Target, L-2-amino-thiazoline-4-carboxylic acid hydrolase from unclassified Theionarchaea (possibly one domain of it): MVKKETPQPQLRERLDGMISKIRSNWNNPSRLDTLLNEWEEQFGPEVHDMVREIIAEKMREVWASIAEEEESNTIEDLIRTLWESLREAGGEFTVEETEDGVQIYCTQCPIAETYKKIGREKYGLLFHCITDPYIVEGFNPEIKFRRTKTLMGGDDCCDHHYSMKKD

Starting design, a 66-residue minibinder: MSEELFEELQEKIENFDDDEVDEIVDIAAQIIKENPEKLFPFYLYLSFQPNPRAFLLFFKVLPRLR

In silico complex, binder last:
């Protein structure tokens, strides 16, 4: 619950304006691109940070809700819930046991394919792939997430690693 | 794709019951399959909905895009 006396009401008002314009224009990708570019010019990279923080909070909330409905929230449960949906969408990945957890190597991601097709990998990295640690945090904050490669970023795989935090 | 289908989708997303989810997902998947450029705008639109349940729609649409 945010109090009225916080110093961010001006940022919130700008964000509400952004939300309204995105709702009016998401059916026209060219207009949306123009809008995002104008905001970057006017407000700098701060706009990206604001959008990322909104998306991150939504991810935590969504995946905390999913976790509450499950009997347990193990790494195996996370992988079943998250990665099998990607496989159904055409994702190709392997799952390997490691000494401290589980290593995924994903060589085909339908999300990255689509962003690549439309020339929007930058936005895929900035707003989509950045959500992966927040998904984990929402589902089970005791799971440690590590990744060093993304298909979206031009690497030959995504190398998501999950382990239990030791402390 | 017609603006009428887009407007229908937008109205349904703003206030929907669980029994409407499959219809919403079908419409969204149709729009995005025909114009993949709309995937990112759709993701962003759902992210800005006040109801976090709306964001779950993205995970239901993704498998339909194959």

The site was mostly helical. The binder's first helix lay against target R23 and a loop carrying W26 and N27. Its third helix ran along a largely nonpolar surface that included target I19, I22, I55, Y115 and F127, while its fourth met target M59, V62, W63, A89 and I111. All structures and binding outcomes here were computed by a model, not measured.

## Mutant 1: L39→F

L39→F improved predicted binding over the starting design. In the binder's third helix, leucine had touched target T114, and phenylalanine reached Y115 as well. The broader ring probably suited this aromatic neighbor, although binder E37 lost contact with target I118. This mutant became the running best.

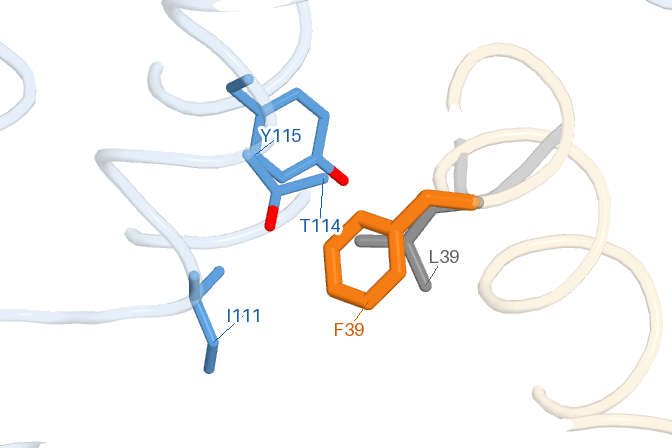
L39→F beside target I111, T114 and Y115, with the old side chain gray, the new one orange and target residues blue. Dashes in these pictures mark polar contacts in a single prediction; a bond that most other predictions lack is treated as absent in the text.

## Mutant 2: D18→E and S47→L

With D18→E and S47→L, the design ranked far better. Binder position 18, in a loop, made no lasting target contact with either acid. In the third helix, S47 had only grazed target I55 and K58, whereas leucine settled against I55. Elsewhere, binder R53 gained a hydrogen bond to target S65, and binder F58 met target I111. Added nonpolar packing at 47 is a plausible explanation, though the edits were not separated. Both entered the running best.

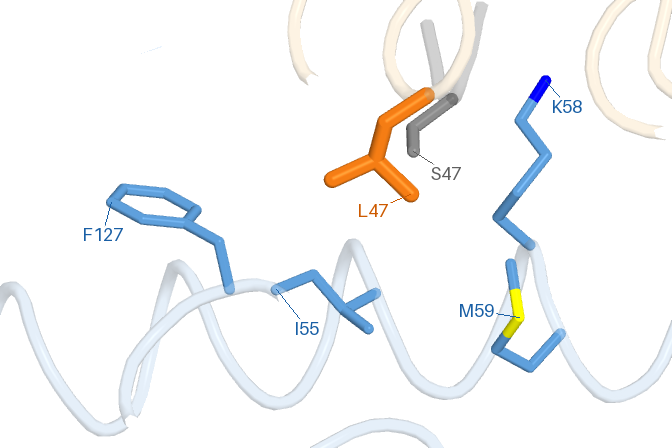
S47→L among target I55, K58, M59 and F127.

## Mutant 3: L47→A

L47→A was inferior to the running best by the score. Alanine made a backbone hydrogen bond to target K58 but gave up leucine's contact with I55. Binder Y43 and F55 now touched I55, apparently without compensating. A lone methyl group seems too small for this spot, so leucine stayed.

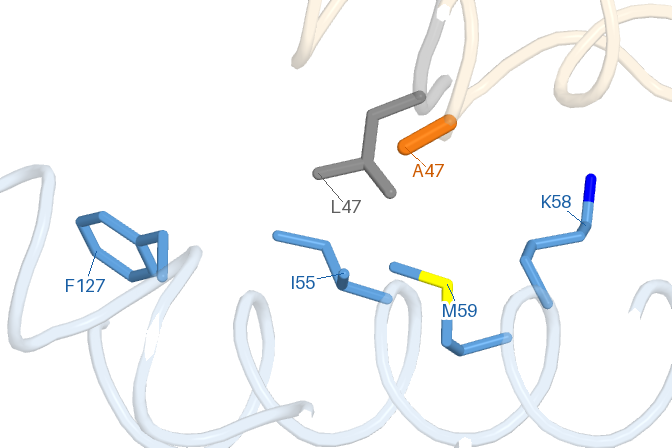
L47→A with target I55, K58, M59 and F127.

## Mutant 4: F40→A and F42→S

The pair F40→A and F42→S was predicted to be very harmful. Both rings belonged to the binder's third helix: F40 had nestled among target L36, Y115, Y123 and F127, and F42 had rested on target W26. The model could not place the mutant reliably, so its contacts are unknown. Removing so much hydrophobic surface is a likely cause, but the loss cannot be divided between the edits. Neither was kept.

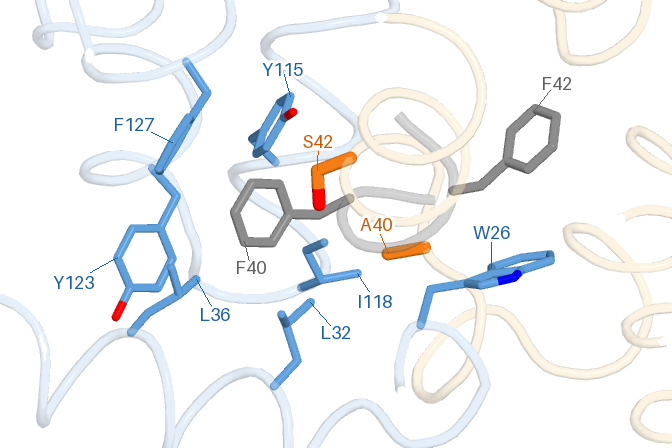
F40→A and F42→S laid onto the earlier design's pose, near target W26, L32, L36, Y115, Y123 and F127.

## Mutant 5: E3→G and F6→Q

Predicted binding was essentially unchanged by E3→G and F6→Q, both in the binder's first helix. E3 had only brushed target N27, and glycine made no persistent contact. Glutamine lay against target W26 and N27 as phenylalanine had, suggesting that position 6 did not need a ring. The running best stood.

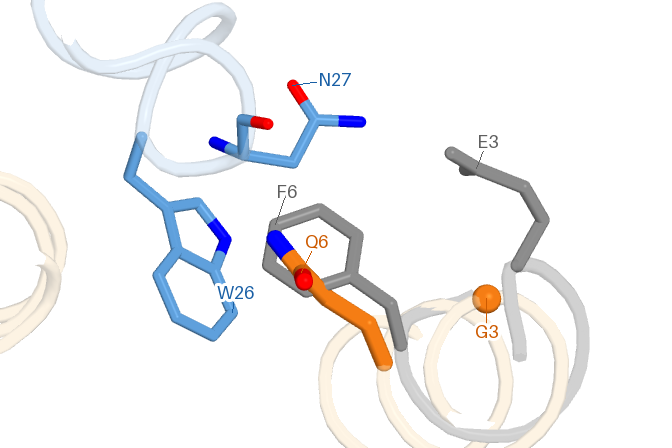
F6→Q and E3→G near target W26 and N27.

## Mutant 6: F48→L and F58→Y

Combining F48→L with F58→Y proved harmless in the prediction. Leucine, in the binder's third helix, kept contact with target I19, I22 and R23, but lost I54 and a backbone hydrogen bond to R23. Tyrosine, in the fourth helix, gave up target I111 while adding a hydrogen bond to target H128. Each replacement may have been adequate, or a gain may have masked a loss. Neither was adopted.

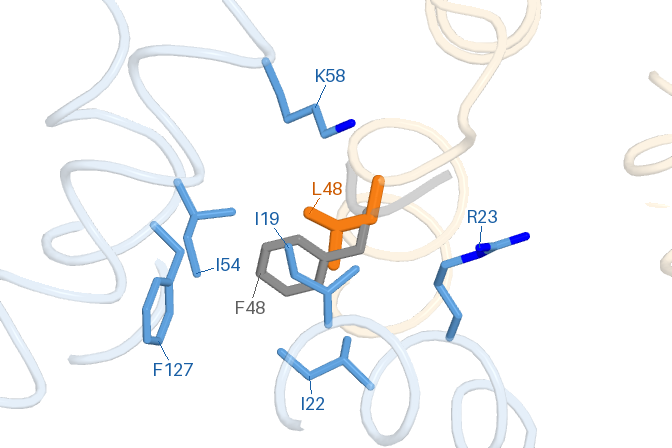
F48→L amid target I19, I22, R23, I54, K58 and F127.

## Mutant 7: P41→Y and Y45→F

The mutant carrying P41→Y and Y45→F ranked about level with the running best. In the binder's third helix, Y41 kept proline's contacts with target W26, P29 and L32 and added N27. F45 stayed on W26 but no longer touched target R23. Binder Q10 and F42 also lost contacts with W26. Several side chains shared this tryptophan, which may explain the tolerance for rearrangement. The edits were not carried forward.

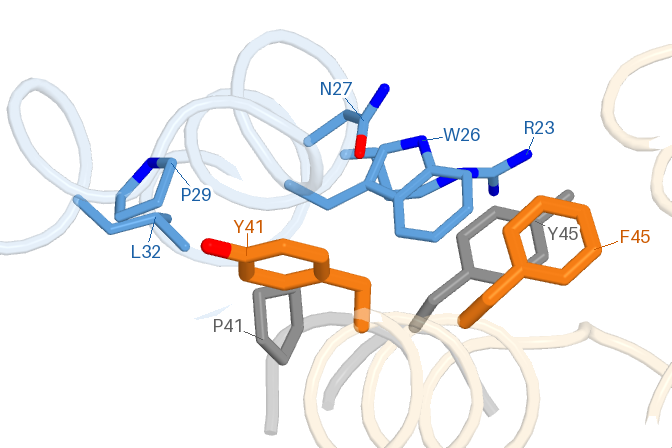
P41→Y and Y45→F around target R23, W26, N27, P29 and L32.

## Mutant 8: E3→A and F48→N

E3→A together with F48→N reduced predicted binding. Alanine lost only the binder's glancing contact with target N27. Asparagine barely reached target R23, where phenylalanine had covered I19, I22, R23 and I54. A short polar amide is a poor partner for three isoleucines, making position 48 the likelier cause. Both edits were dropped.

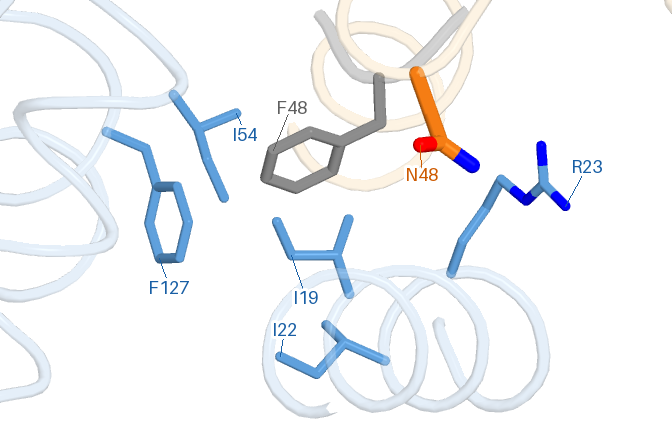
F48→N facing target I19, I22, R23, I54 and F127.

## Mutant 9: F39→D and L47→Q

With F39→D and L47→Q, the design was far inferior by the score. Binder F39 had been lying against target I111, T114 and Y115, and binder L47 against target I55. No dependable binding arrangement emerged for the mutant. Burying a carboxylate or an amide without polar partners costs hydration energy, so either edit could have contributed. The running best was retained.

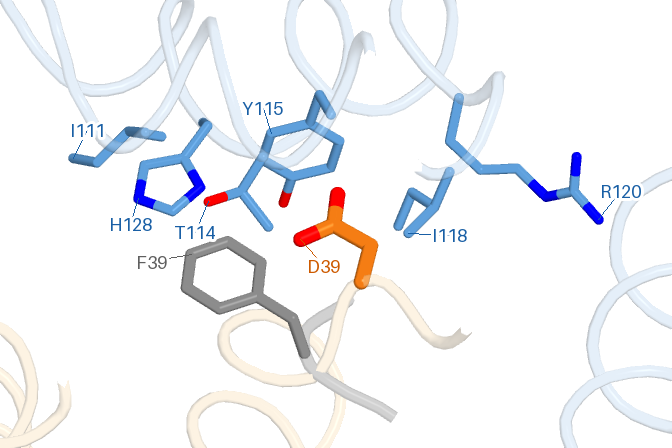
F39→D laid onto the earlier design's pose, near target I111, T114, Y115, I118, R120 and H128.

## Mutant 10: Q49→D

Q49→D left predicted binding about where it was. This binder loop residue kept its backbone hydrogen bond to target K58 and gained a salt bridge with target R23, while binder F48 lost contact with target I22. A new ion pair need not help, since its attraction may only repay the cost of displacing water. Glutamine remained.

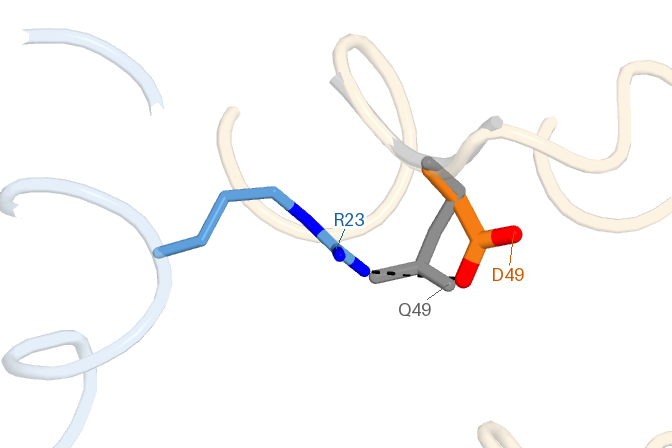
Q49→D next to target R23.

## Mutant 11: F6→M

On its own, F6→M was predicted to be harmless. Methionine took over the ring's contacts with target W26 and N27, again suggesting a permissive position. Binder Q10 lost its hydrogen bond to W26, and binder R53 its polar links to target S65 and E69, with no evident net cost. The edit was not kept.

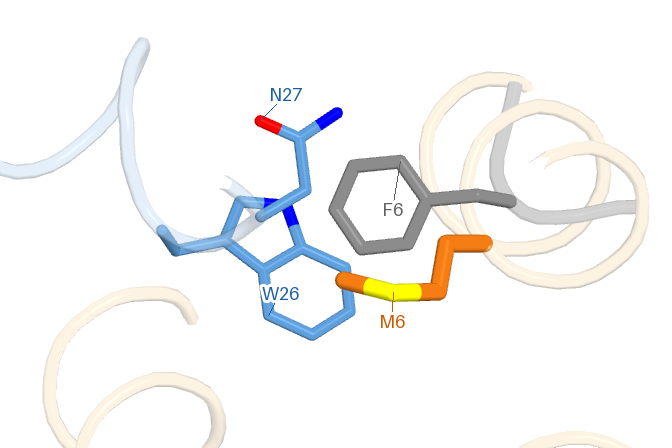
F6→M against target W26 and N27.

## Mutant 12: L47→R

L47→R ranked far worse. Arginine touched target M59 in place of I55, and binder L44 lost contact with target L32. A long, charged side chain probably fitted poorly on this nonpolar patch, especially with target K58 nearby. Taken with the alanine result, this suggests that position 47 needed hydrophobic bulk. Leucine stayed.

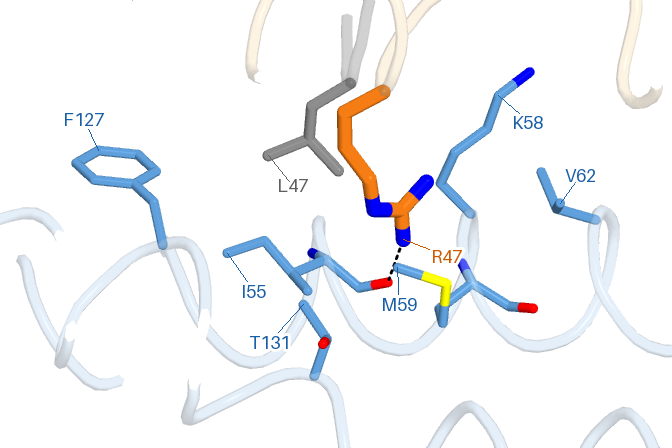
L47→R among target I55, K58, M59, V62, F127 and T131.

## Mutant 13: F48→N

Tested alone, F48→N sharply reduced predicted binding. Of the ring's partners, target I19, I22, R23 and I54, asparagine kept only I19, and binder Y45 came away from target W26. Since leucine had been tolerated in mutant 6, nonpolar coverage probably mattered more than aromaticity. The contacts do not explain why the loss was larger than in mutant 8. Phenylalanine was retained.

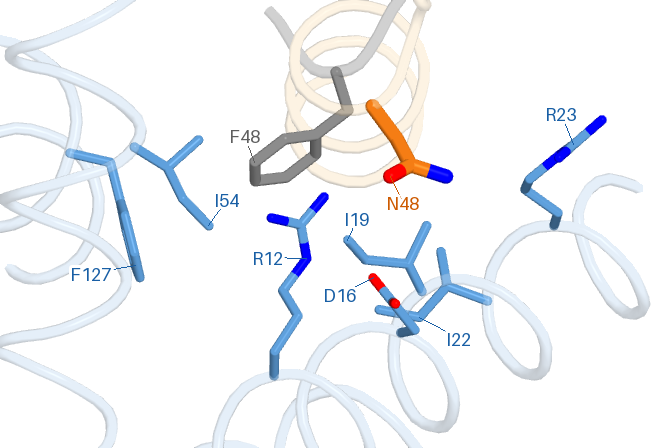
F48→N with nearby target residues including I19, I22, R23, I54 and F127.

## Mutant 14: F42→E and R66→N

F42→E with R66→N was far inferior by the score. Binder F42 had rested on target W26, while R66, at the binder's C-terminus, had touched target A89 and hydrogen-bonded to the backbone of E88. Neither replacement held a contact, and the binder shifted position. Glutamate is a poor substitute for a ring against tryptophan, though either edit might have prompted the shift. Both were discarded.

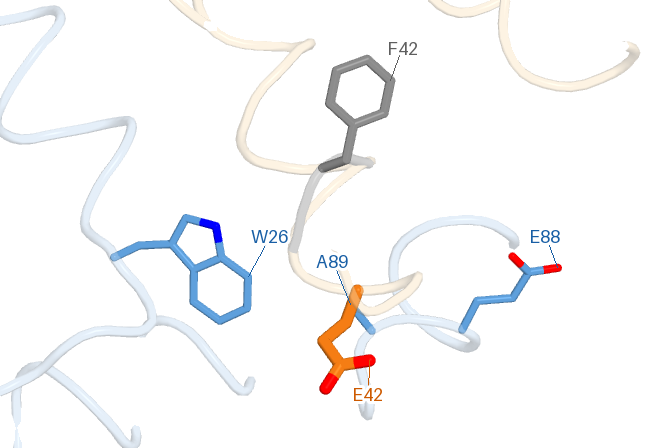
F42→E with target W26, E88 and A89, showing the old binder laid onto the new pose.

## Mutant 15: F6→A and R66→Q

Together, F6→A and R66→Q were predicted to be helpful. Alanine still touched target W26 and N27. Glutamine lost the hydrogen bond to target E88 and only skimmed A89, P110 and T114. Binder I31 now reached W26, and binder K38 met target N27 and P29, so a smaller residue at 6 may have let its neighbors approach. Other contacts were lost, however, and neither edit can be credited alone. Both joined the running best.

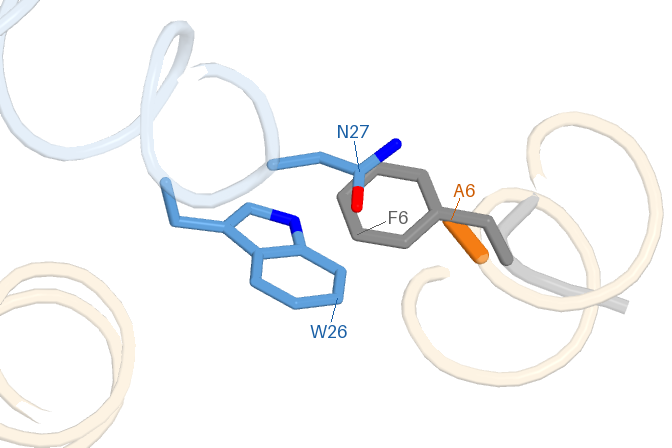
F6→A beside target W26 and N27.

## Mutant 16: Y45→M and L62→V

Predicted binding was greatly reduced by Y45→M and L62→V. Methionine kept target W26 but lost R23, and the salt bridge from binder E14 to R23 disappeared. In the binder's fourth helix, L62 had contacted target A89, P110 and I111, whereas valine scarcely reached A89. Weaker packing in either region could account for the result. The running best was unchanged.

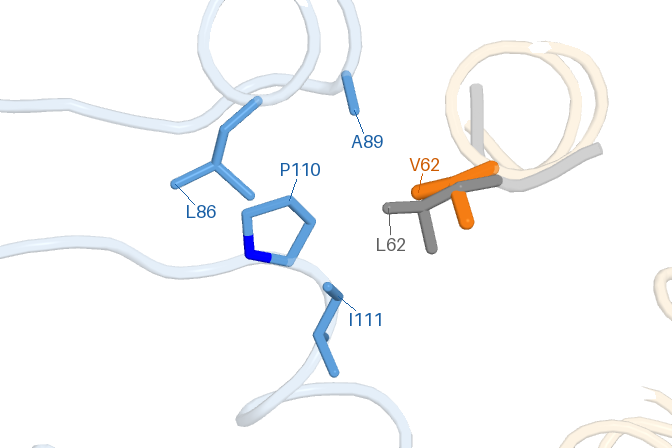
L62→V near target L86, A89, P110 and I111.

## Mutant 17: A6→F and L62→I

The combination of A6→F and L62→I ranked far worse. The restored phenylalanine only grazed target W26, and binder K38 lost its hydrogen bond to target N27. Isoleucine held target A89 but, like valine, missed P110 and I111. Both residues branch close to the backbone, which may keep them from reaching where leucine did, although neither was tested alone. The edits were not adopted.

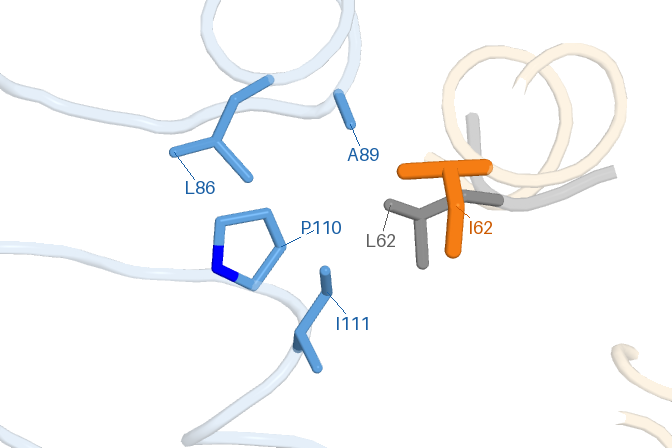
L62→I with target L86, A89, P110 and I111.

## The overall best design

Mutant 15 was the best overall, carrying F6→A, D18→E, L39→F, S47→L and R66→Q. It ranked far better than the starting design, and its interface was predicted with confidence.

Final sequence: MSEELAEELQEKIENFDEDEVDEIVDIAAQIIKENPEKFFPFYLYLLFQPNPRAFLLFFKVLPRLQ

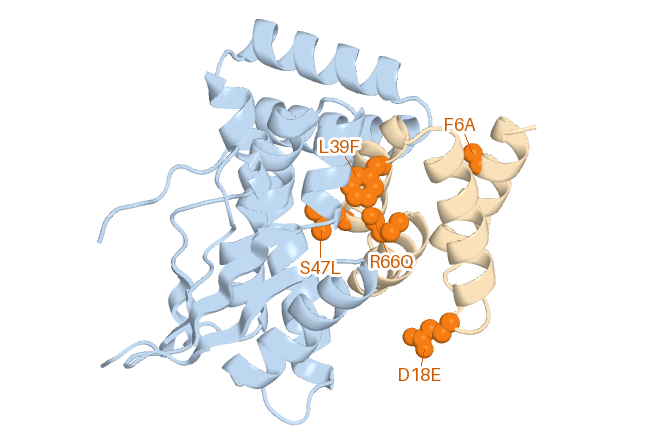
The final complex, with the target pale blue, the binder pale orange and side chains that differ from the start as orange spheres.

## What this target wants from a binder

The predictions favor a broad hydrophobic face centered on the binder's third helix. The clearest preferences are phenylalanine at 39 against target T114 and Y115, leucine at 47 against target I55, and a large nonpolar residue at 48 over target I19 and I22. Evidence from paired edits also supports keeping binder F40 among the target's aromatic rings, F42 on target W26, and L62 against target A89, P110 and I111.

Binder position 6 appears permissive, with alanine in the best design, and the arginine at 66 was replaceable by glutamine in that setting. An added salt bridge from position 49 brought no predicted gain. The predictions argue against small or charged residues at 47 and asparagine at 48, and, less directly, against polar replacements at 39 or 42 and valine or isoleucine at 62.